The target was thioredoxin from Aeropyrum.

Target sequence: MWCSDRMGETVSGSLYQVARTLKDELLKIGDIISRRSSQILVDIDNENLPKVLSQHRVAVILFTAEWCGRCILMQDILTRIASRLFRDDIVFGRVDVDRAFSLAERYGVQHIPTTLIIVEGRVVDALVGSVSEEKLLERINRELTDIEKGGKRIAEKSK

Starting minibinder: NPMSDEEIFEAFRNNPEEGLEQGDRELAERFLRLLKRLGERHPDFRRLYRTFRPQFDQRFPGQ

The predicted pose of the binder on its target:
Amino acid sequence: MWCSDRMGETVSGSLYQVARTLKDELLKIGDIISRRSSQILVDIDNENLPKVLSQHRVAVILFTAEWCGRCILMQDILTRIASRLFRDDIVFGRVDVDRAFSLAERYGVQHIPTTLIIVEGRVVDALVGSVSEEKLLERINRELTDIEKGGKRIAEKSK
Amino acid sequence: NPMSDEEIFEAFRNNPEEGLEQGDRELAERFLRLLKRLGERHPDFRRLYRTFRPQFDQRFPGQ
């Protein structure tokens, strides 16, 4: 089709044809993003959450669902951040709220996408809805900085 | 209360006929700009932009 060897046939004549093709392509791209995310993000459920939290000081967890179109773009953002932060003390994961509904309830997640930052097993930040890559990275780096300054808080309080 | 980029993406993913049928050139332009921006890092979005840019221009001719 995009080959353009026939002018009349390369230009779809109906709005319905354009819309249907566009929908099909967007669904295919969503699948590609989801598969790439599965190669980098840890799929988190009720069974593996305790292990994930015990093995990593920081967990950045995206709550998502397959029906959530908005979540596709947040998965891409989180996957890009995960690809840039080569740290053993951080895990980047996702929770499918349809498969692990009790986790969404436990963490009070009422809207998706929602990204939780968990430090040493405690939720320290919750970003509800879509956020830019820059904002998410800034929030993650803030928590990493606070962890590094934890010992300094003890010295500060001893005045 | 303008739609976010993510809401525009979802709207066109779920019901592209509504976006195109309403004849909203501004919404269609925002969607195309989103595809172009995503295409800077994703070859599949880049291909999608190149495929649909001419078709949107034909649907929404003029300036």

All structures and binding outcomes here are predictions from computer modeling, and none was measured.

## Phe45→Tyr

Phe45, in the binder's fourth helix, rested against target Ile29 and Ile33. The mutant's predicted engagement with the target stayed about level with that of the parent, the best design so far and here the starting one. Tyrosine kept the same partners, suggesting that the ring did the work and the hydroxyl added little. The replacement was not carried forward.

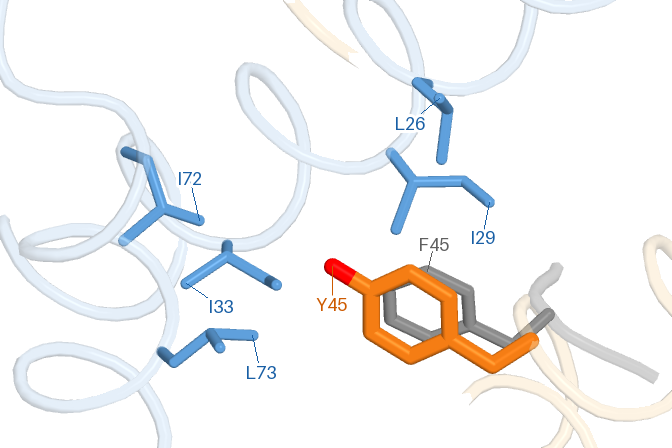
Phe45→Tyr near target Ile29 and Ile33, with the old side chain gray, the new one orange and target residues blue. Dashes in these pictures mark polar contacts in a single prediction; the discussion ignores those that don't recur across predictions.

## Gln55→Arg

Gln55, farther along that helix, only grazed target Met1 and Val18. The model suggested that arginine left affinity far lower than before, and it could not place the mutant with confidence. A long, charged side chain may have suited this nonpolar edge poorly, though such faint original contacts did not explain so large a drop.

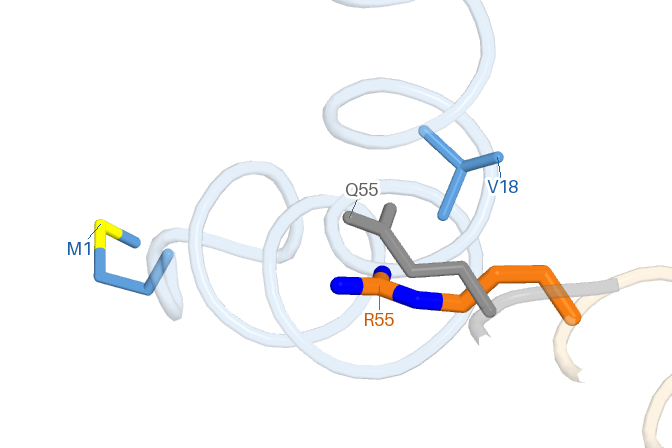
Gln55→Arg with target Met1 and Val18.

## Glu10→Pro

Glu10, in the binder's first helix, lay against target Gly69 and Arg70, hydrogen-bonding to the glycine's backbone and forming a salt bridge with the arginine. The mutant's predicted affinity decreased sharply, and no reliable pose emerged. Proline lacks the carboxylate behind those polar interactions and may also have distorted the helix.

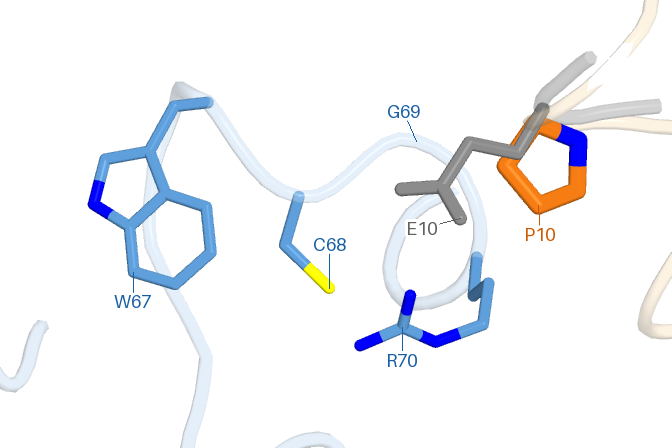
Glu10→Pro laid onto the parent's pose, beside target Trp67, Cys68, Gly69 and Arg70.

## Arg41→Glu

Arg41, in the binder's third helix, formed a salt bridge with target Glu133 and leaned on Arg80 despite their like charges. The mutant was predicted to be a looser binder than the parent. Glutamate paired with Arg80 but now sat near the negative Glu133. Reversing the charge apparently traded one repulsion for another and gave up the packing against Arg80.

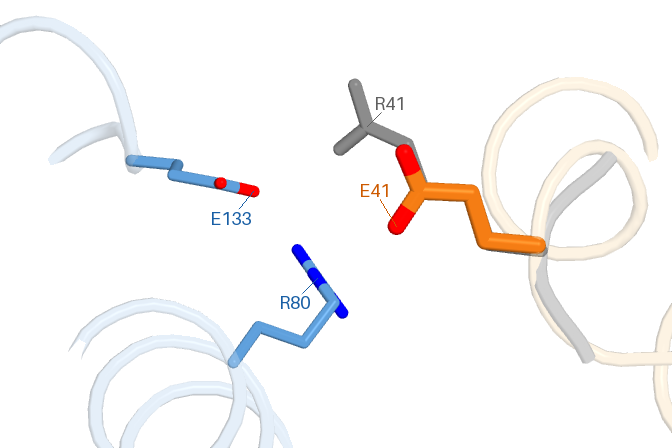
Arg41→Glu with target Arg80 and Glu133.

## Pro16→Gly

Pro16, in the binder's second helix, nestled against target Ala19, Leu22 and Lys23. With glycine, the binder's modeled hold loosened greatly and its placement became uncertain. Losing the ring probably removed both a close nonpolar fit and a restraint on the backbone.

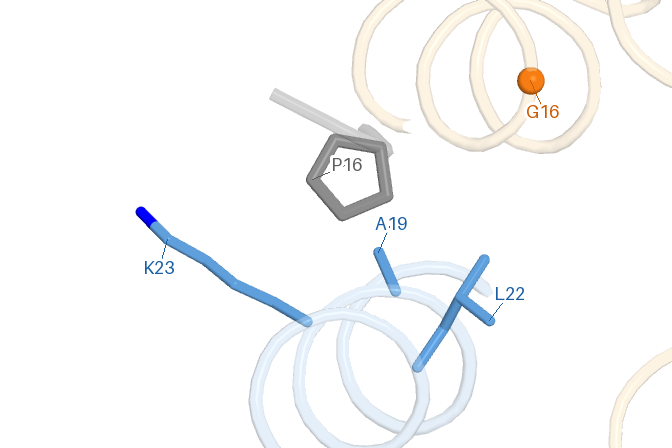
Pro16→Gly laid onto the parent's pose, near target Ala19, Leu22 and Lys23.

## Pro16→Glu

This replacement put an acid at the same position, against target Ala19, Leu22 and Lys23. Predicted engagement faded steeply, again without a trustworthy pose. Any attraction to Lys23 seemingly could not make up for the ring. Together with the glycine mutant, this pointed to a need for proline's compact, rigid shape.

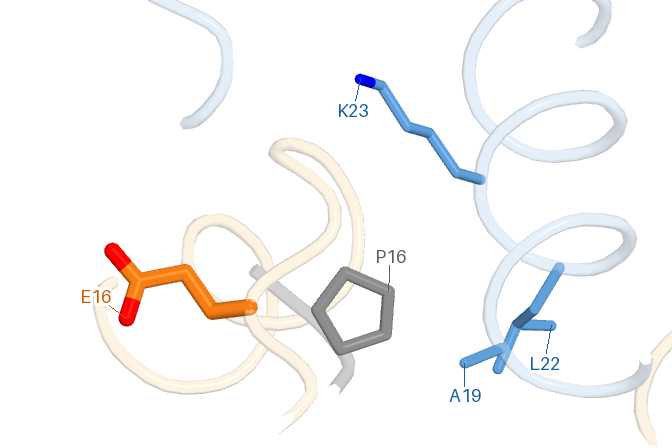
Pro16→Glu with target Ala19, Leu22 and Lys23.

## Phe12→Val

Phe12, in the binder's first helix, made only glancing contact with target Leu22 and Leu26. The model put affinity with valine below the parent's. Valine still brushed both leucines, but binder Phe56 lost its contact with Leu22. The larger ring may have supported neighboring hydrophobic side chains, and valine is also a poorer helix former.

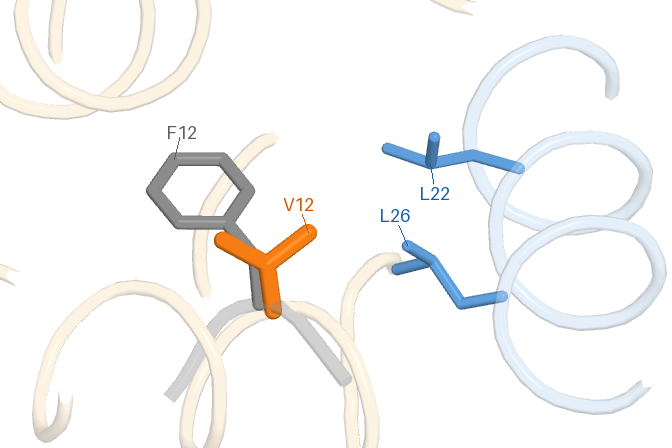
Phe12→Val with target Leu22 and Leu26.

## Arg47→Gln

Arg47, in the binder's fourth helix, formed a salt bridge with target Glu25. The mutant's computed affinity decreased. Glutamine made no lasting contact with the target, and the binder also lost Arg41's bridge to Glu133 and Phe56's packing on Leu22. The shorter, neutral side chain probably could not stand in for the charge pair.

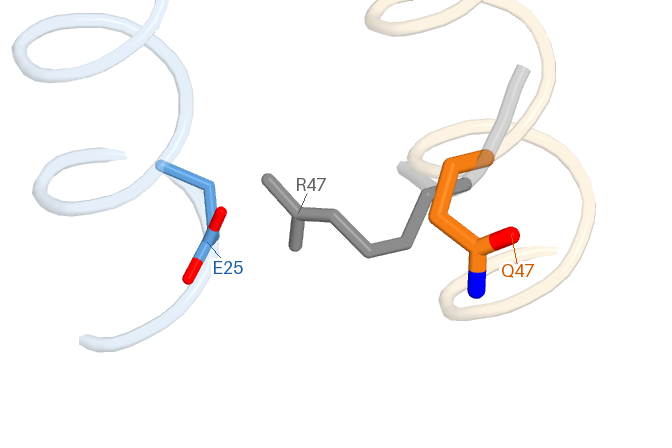
Arg47→Gln with target Glu25.

## Asp44→Glu

Asp44, early in the binder's fourth helix, touched target Ile29. The mutant was predicted to bind more tightly and became the new parent.

Glutamate kept Ile29, added packing on Ile32 and formed a salt bridge with target Arg36. Its extra methylene likely supplied both nonpolar surface and the reach to meet the arginine. Elsewhere, binder Arg41 exchanged target Glu133 for Asp76 as its salt-bridge partner, and binder Arg13 settled against Gly69.

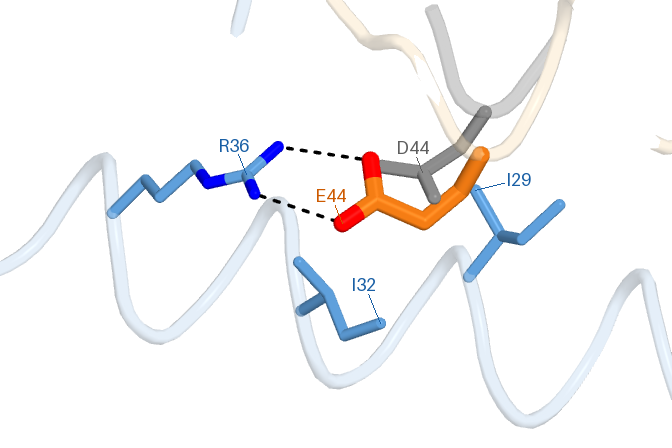
Asp44→Glu with target Ile29, Ile32 and Arg36.

## Glu7→Lys

Glu7, in the binder's first helix, barely reached target Arg70. With lysine, the predicted hold on the target was much looser. Lysine also only skimmed Arg70, and binder Arg59 picked up target Leu15. However, binder Arg13 lost its contact with Gly69, Arg41 its bridge to Asp76, and His42 its hydrogen bond to Arg36. A positive charge near Arg70 may have unsettled the wider interface.

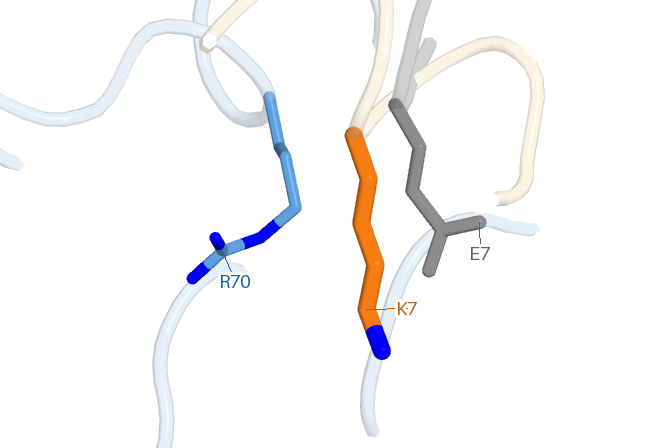
Glu7→Lys with target Arg70.

## Leu20→Asn

Leu20, in the binder's second helix, lay against target Leu15 and Ala19. The mutant's modeled engagement fell far below the parent's, and its position on the target was unresolved. A small polar amide was probably a poor substitute for leucine on this hydrophobic patch.

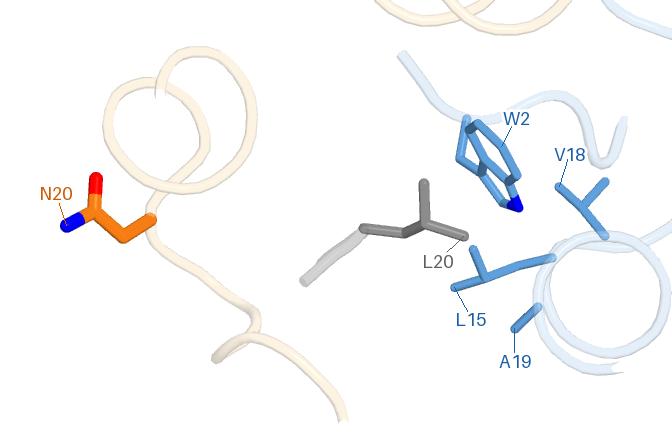
Leu20→Asn laid onto the parent's pose, near target Trp2, Leu15, Val18 and Ala19.

## Leu48→Tyr

Leu48, in the binder's fourth helix, fitted among target Leu22, Glu25, Leu26 and Ile29. The model suggested that tyrosine left affinity much lower, and it offered no dependable pose. This enclosed site likely had too little room for a long, flat ring with a polar tip.

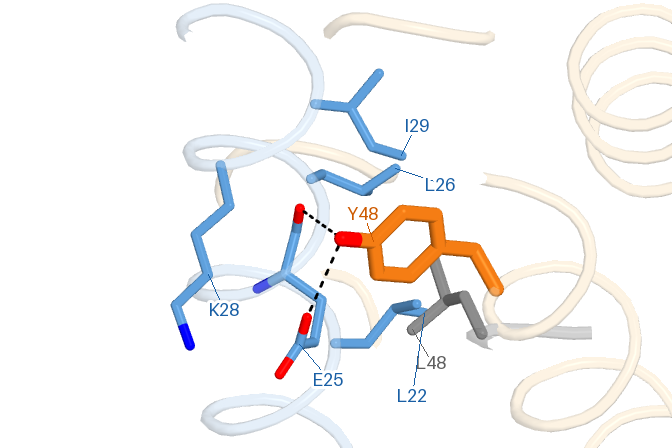
Leu48→Tyr among target Leu22, Glu25, Leu26 and Ile29.

## Glu10→Arg

Binder Glu10 still made its hydrogen bond to the backbone of target Gly69 and its salt bridge with Arg70. The arginine mutant's predicted affinity dropped severely, with no convincing placement. The replacement removed the carboxylate and presumably brought a repelling charge up to Arg70.

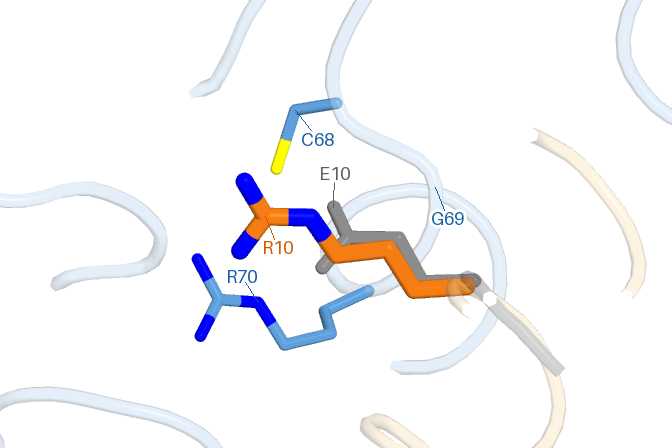
Glu10→Arg laid onto the parent's pose, beside target Cys68, Gly69 and Arg70.

## Glu10→Tyr

Here a neutral aromatic residue replaced the glutamate that bonded to target Gly69 and Arg70. The mutant was predicted to be a far looser binder than the parent, and its pose was also in doubt. Proline, arginine and tyrosine differ widely, so the lost carboxylate was the simplest explanation for all three results.

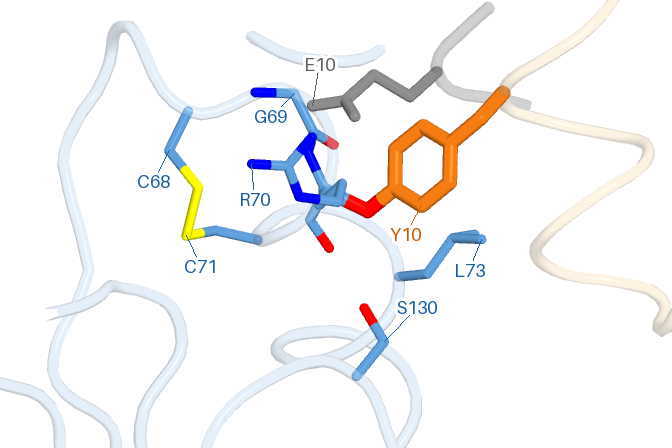
Glu10→Tyr near target Gly69, Arg70, Leu73 and Ser130.

## Asp5→Glu

Asp5, early in the binder's first helix, had only marginal contact with target Leu73. With glutamate, the computed hold loosened. That contact stayed marginal, while binder Glu7 gained packing on Arg70 and binder His42 lost its hydrogen bond to Arg36. These scattered shifts did not clearly explain the decline.

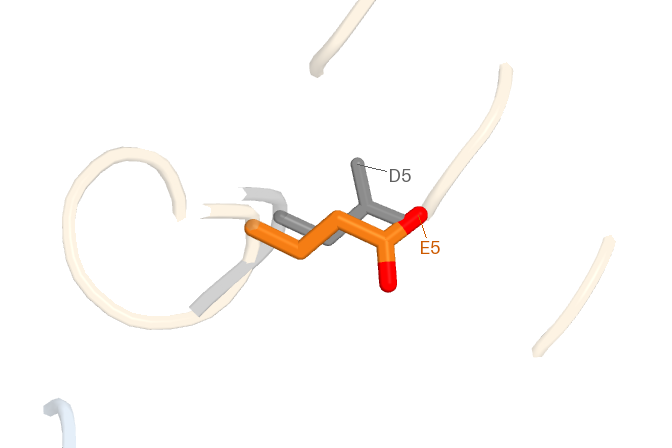
Asp5→Glu, with no target residue close enough to be drawn.

## Phe9→Tyr

Phe9, in the binder's first helix, sat against target Leu26, Ile72 and Leu73. Predicted engagement with the target intensified, and the mutant became the parent, retaining Glu44.

Tyrosine preserved the hydrophobic contacts and also reached Gly69. No hydrogen bond to the target appeared for its hydroxyl, so the benefit likely came from a fuller fit beside the glycine, which has no side chain to get in the way.

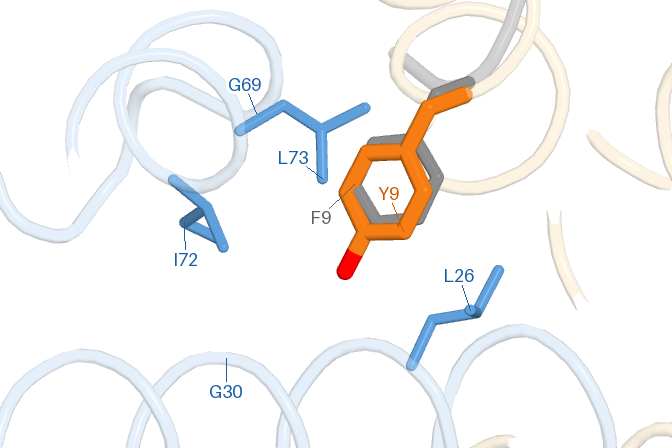
Phe9→Tyr among target Leu26, Gly69, Ile72 and Leu73.

## Gln55→His

Gln55, in the binder's fourth helix, lightly brushed target Val18 in this parent. The model suggested that histidine left affinity about where it was. The ring made firmer contact with Val18 to no evident benefit, and the parent was kept. Being more compact and mostly uncharged may explain why histidine was tolerated where arginine was not.

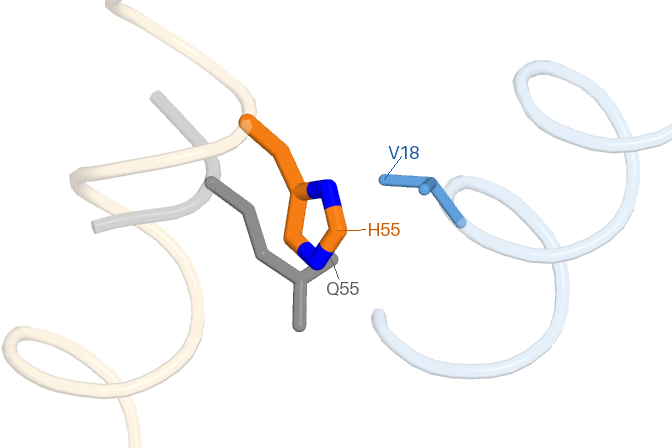
Gln55→His with target Val18.

## Pro43→Glu

Pro43, at the start of the binder's fourth helix, had no persistent contact with the target. The mutant's predicted affinity was essentially maintained. Glutamate found no steady partner either, even with target Arg36 in the vicinity, and probably stayed exposed to solvent. The replacement was not adopted.

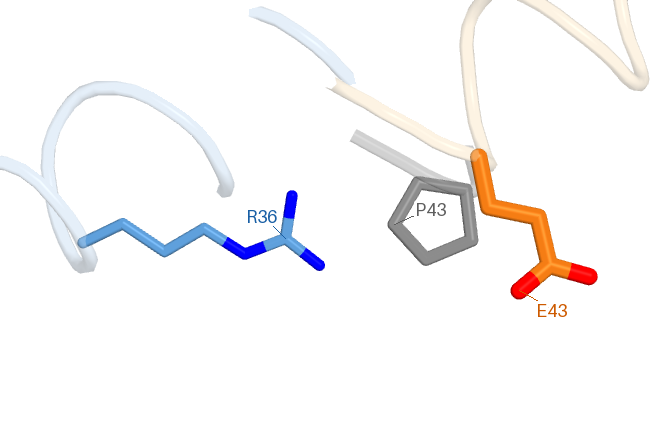
Pro43→Glu with target Arg36.

## Glu17→Trp

Glu17, in the binder's second helix, just touched target Ala19. The mutant was predicted to bind about as tightly as the parent, which remained in place. Tryptophan spread across target Leu15, Tyr16 and Ala19, and binder Arg59 also met Leu15. Covering more of this rim apparently brought no net advantage.

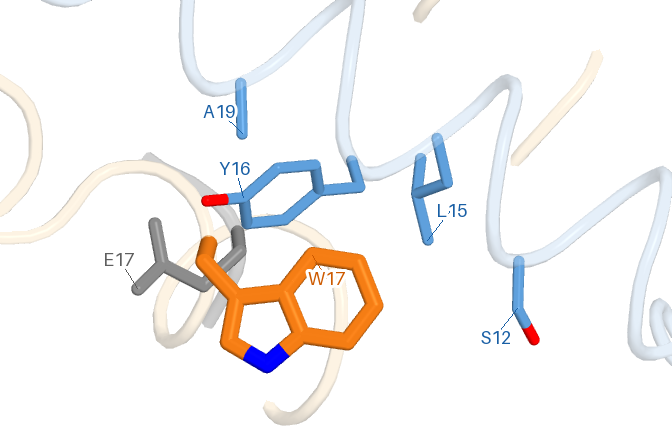
Glu17→Trp with target Leu15, Tyr16 and Ala19.

## The resulting design

The best design carried Asp44→Glu and Phe9→Tyr. It was predicted to bind far better than the starting design, with a confidently modeled interface.

Final sequence: NPMSDEEIYEAFRNNPEEGLEQGDRELAERFLRLLKRLGERHPEFRRLYRTFRPQFDQRFPGQ

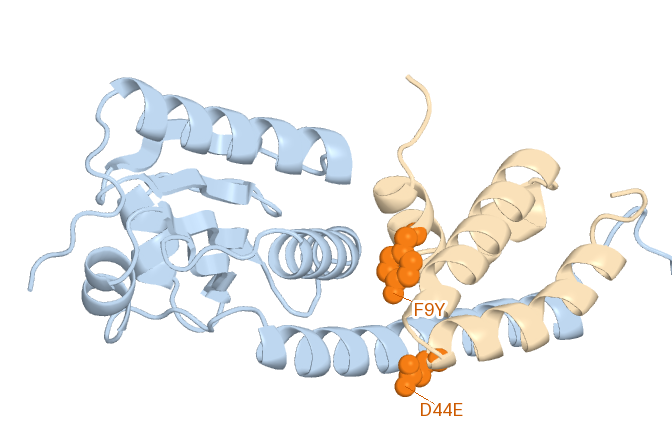
The whole final complex, with the target pale blue, the binder pale orange and the changed side chains, Tyr9 and Glu44, as orange spheres.

## What the target wants

The predictions favored close nonpolar packing along the target helix from Leu15 to Ile33. The binder's rigid Pro16, aliphatic Leu20 and Leu48, and aromatic Phe45 covered this surface, with either phenylalanine or tyrosine acceptable at 45. Phe12 was preferred to valine despite little direct contact. Binder Phe31, Phe52 and Phe56 also met target Leu22 but were never varied.

Around target Gly69, Arg70, Ile72 and Leu73, the model favored tyrosine at binder position 9 and glutamate at 10. Binder Arg13, also untested, packed there and hydrogen-bonded to the backbone of target Glu66 and Trp67 in the final design. At the edges, the preferred charges were complementary and long enough to reach: binder Glu44 to target Arg36, Arg47 to Glu25, and Arg41 to Asp76.

The predictions argued against removing the acid at binder position 10, placing positive charge near target Arg70, giving up Pro16, making position 20 polar or crowding position 48. They also disfavored arginine at 55 and glutamate at 5 or 41. Extra rim contact from His55 or Trp17 brought no predicted gain, whereas both retained replacements kept an existing side chain's character and extended it toward a nearby target residue.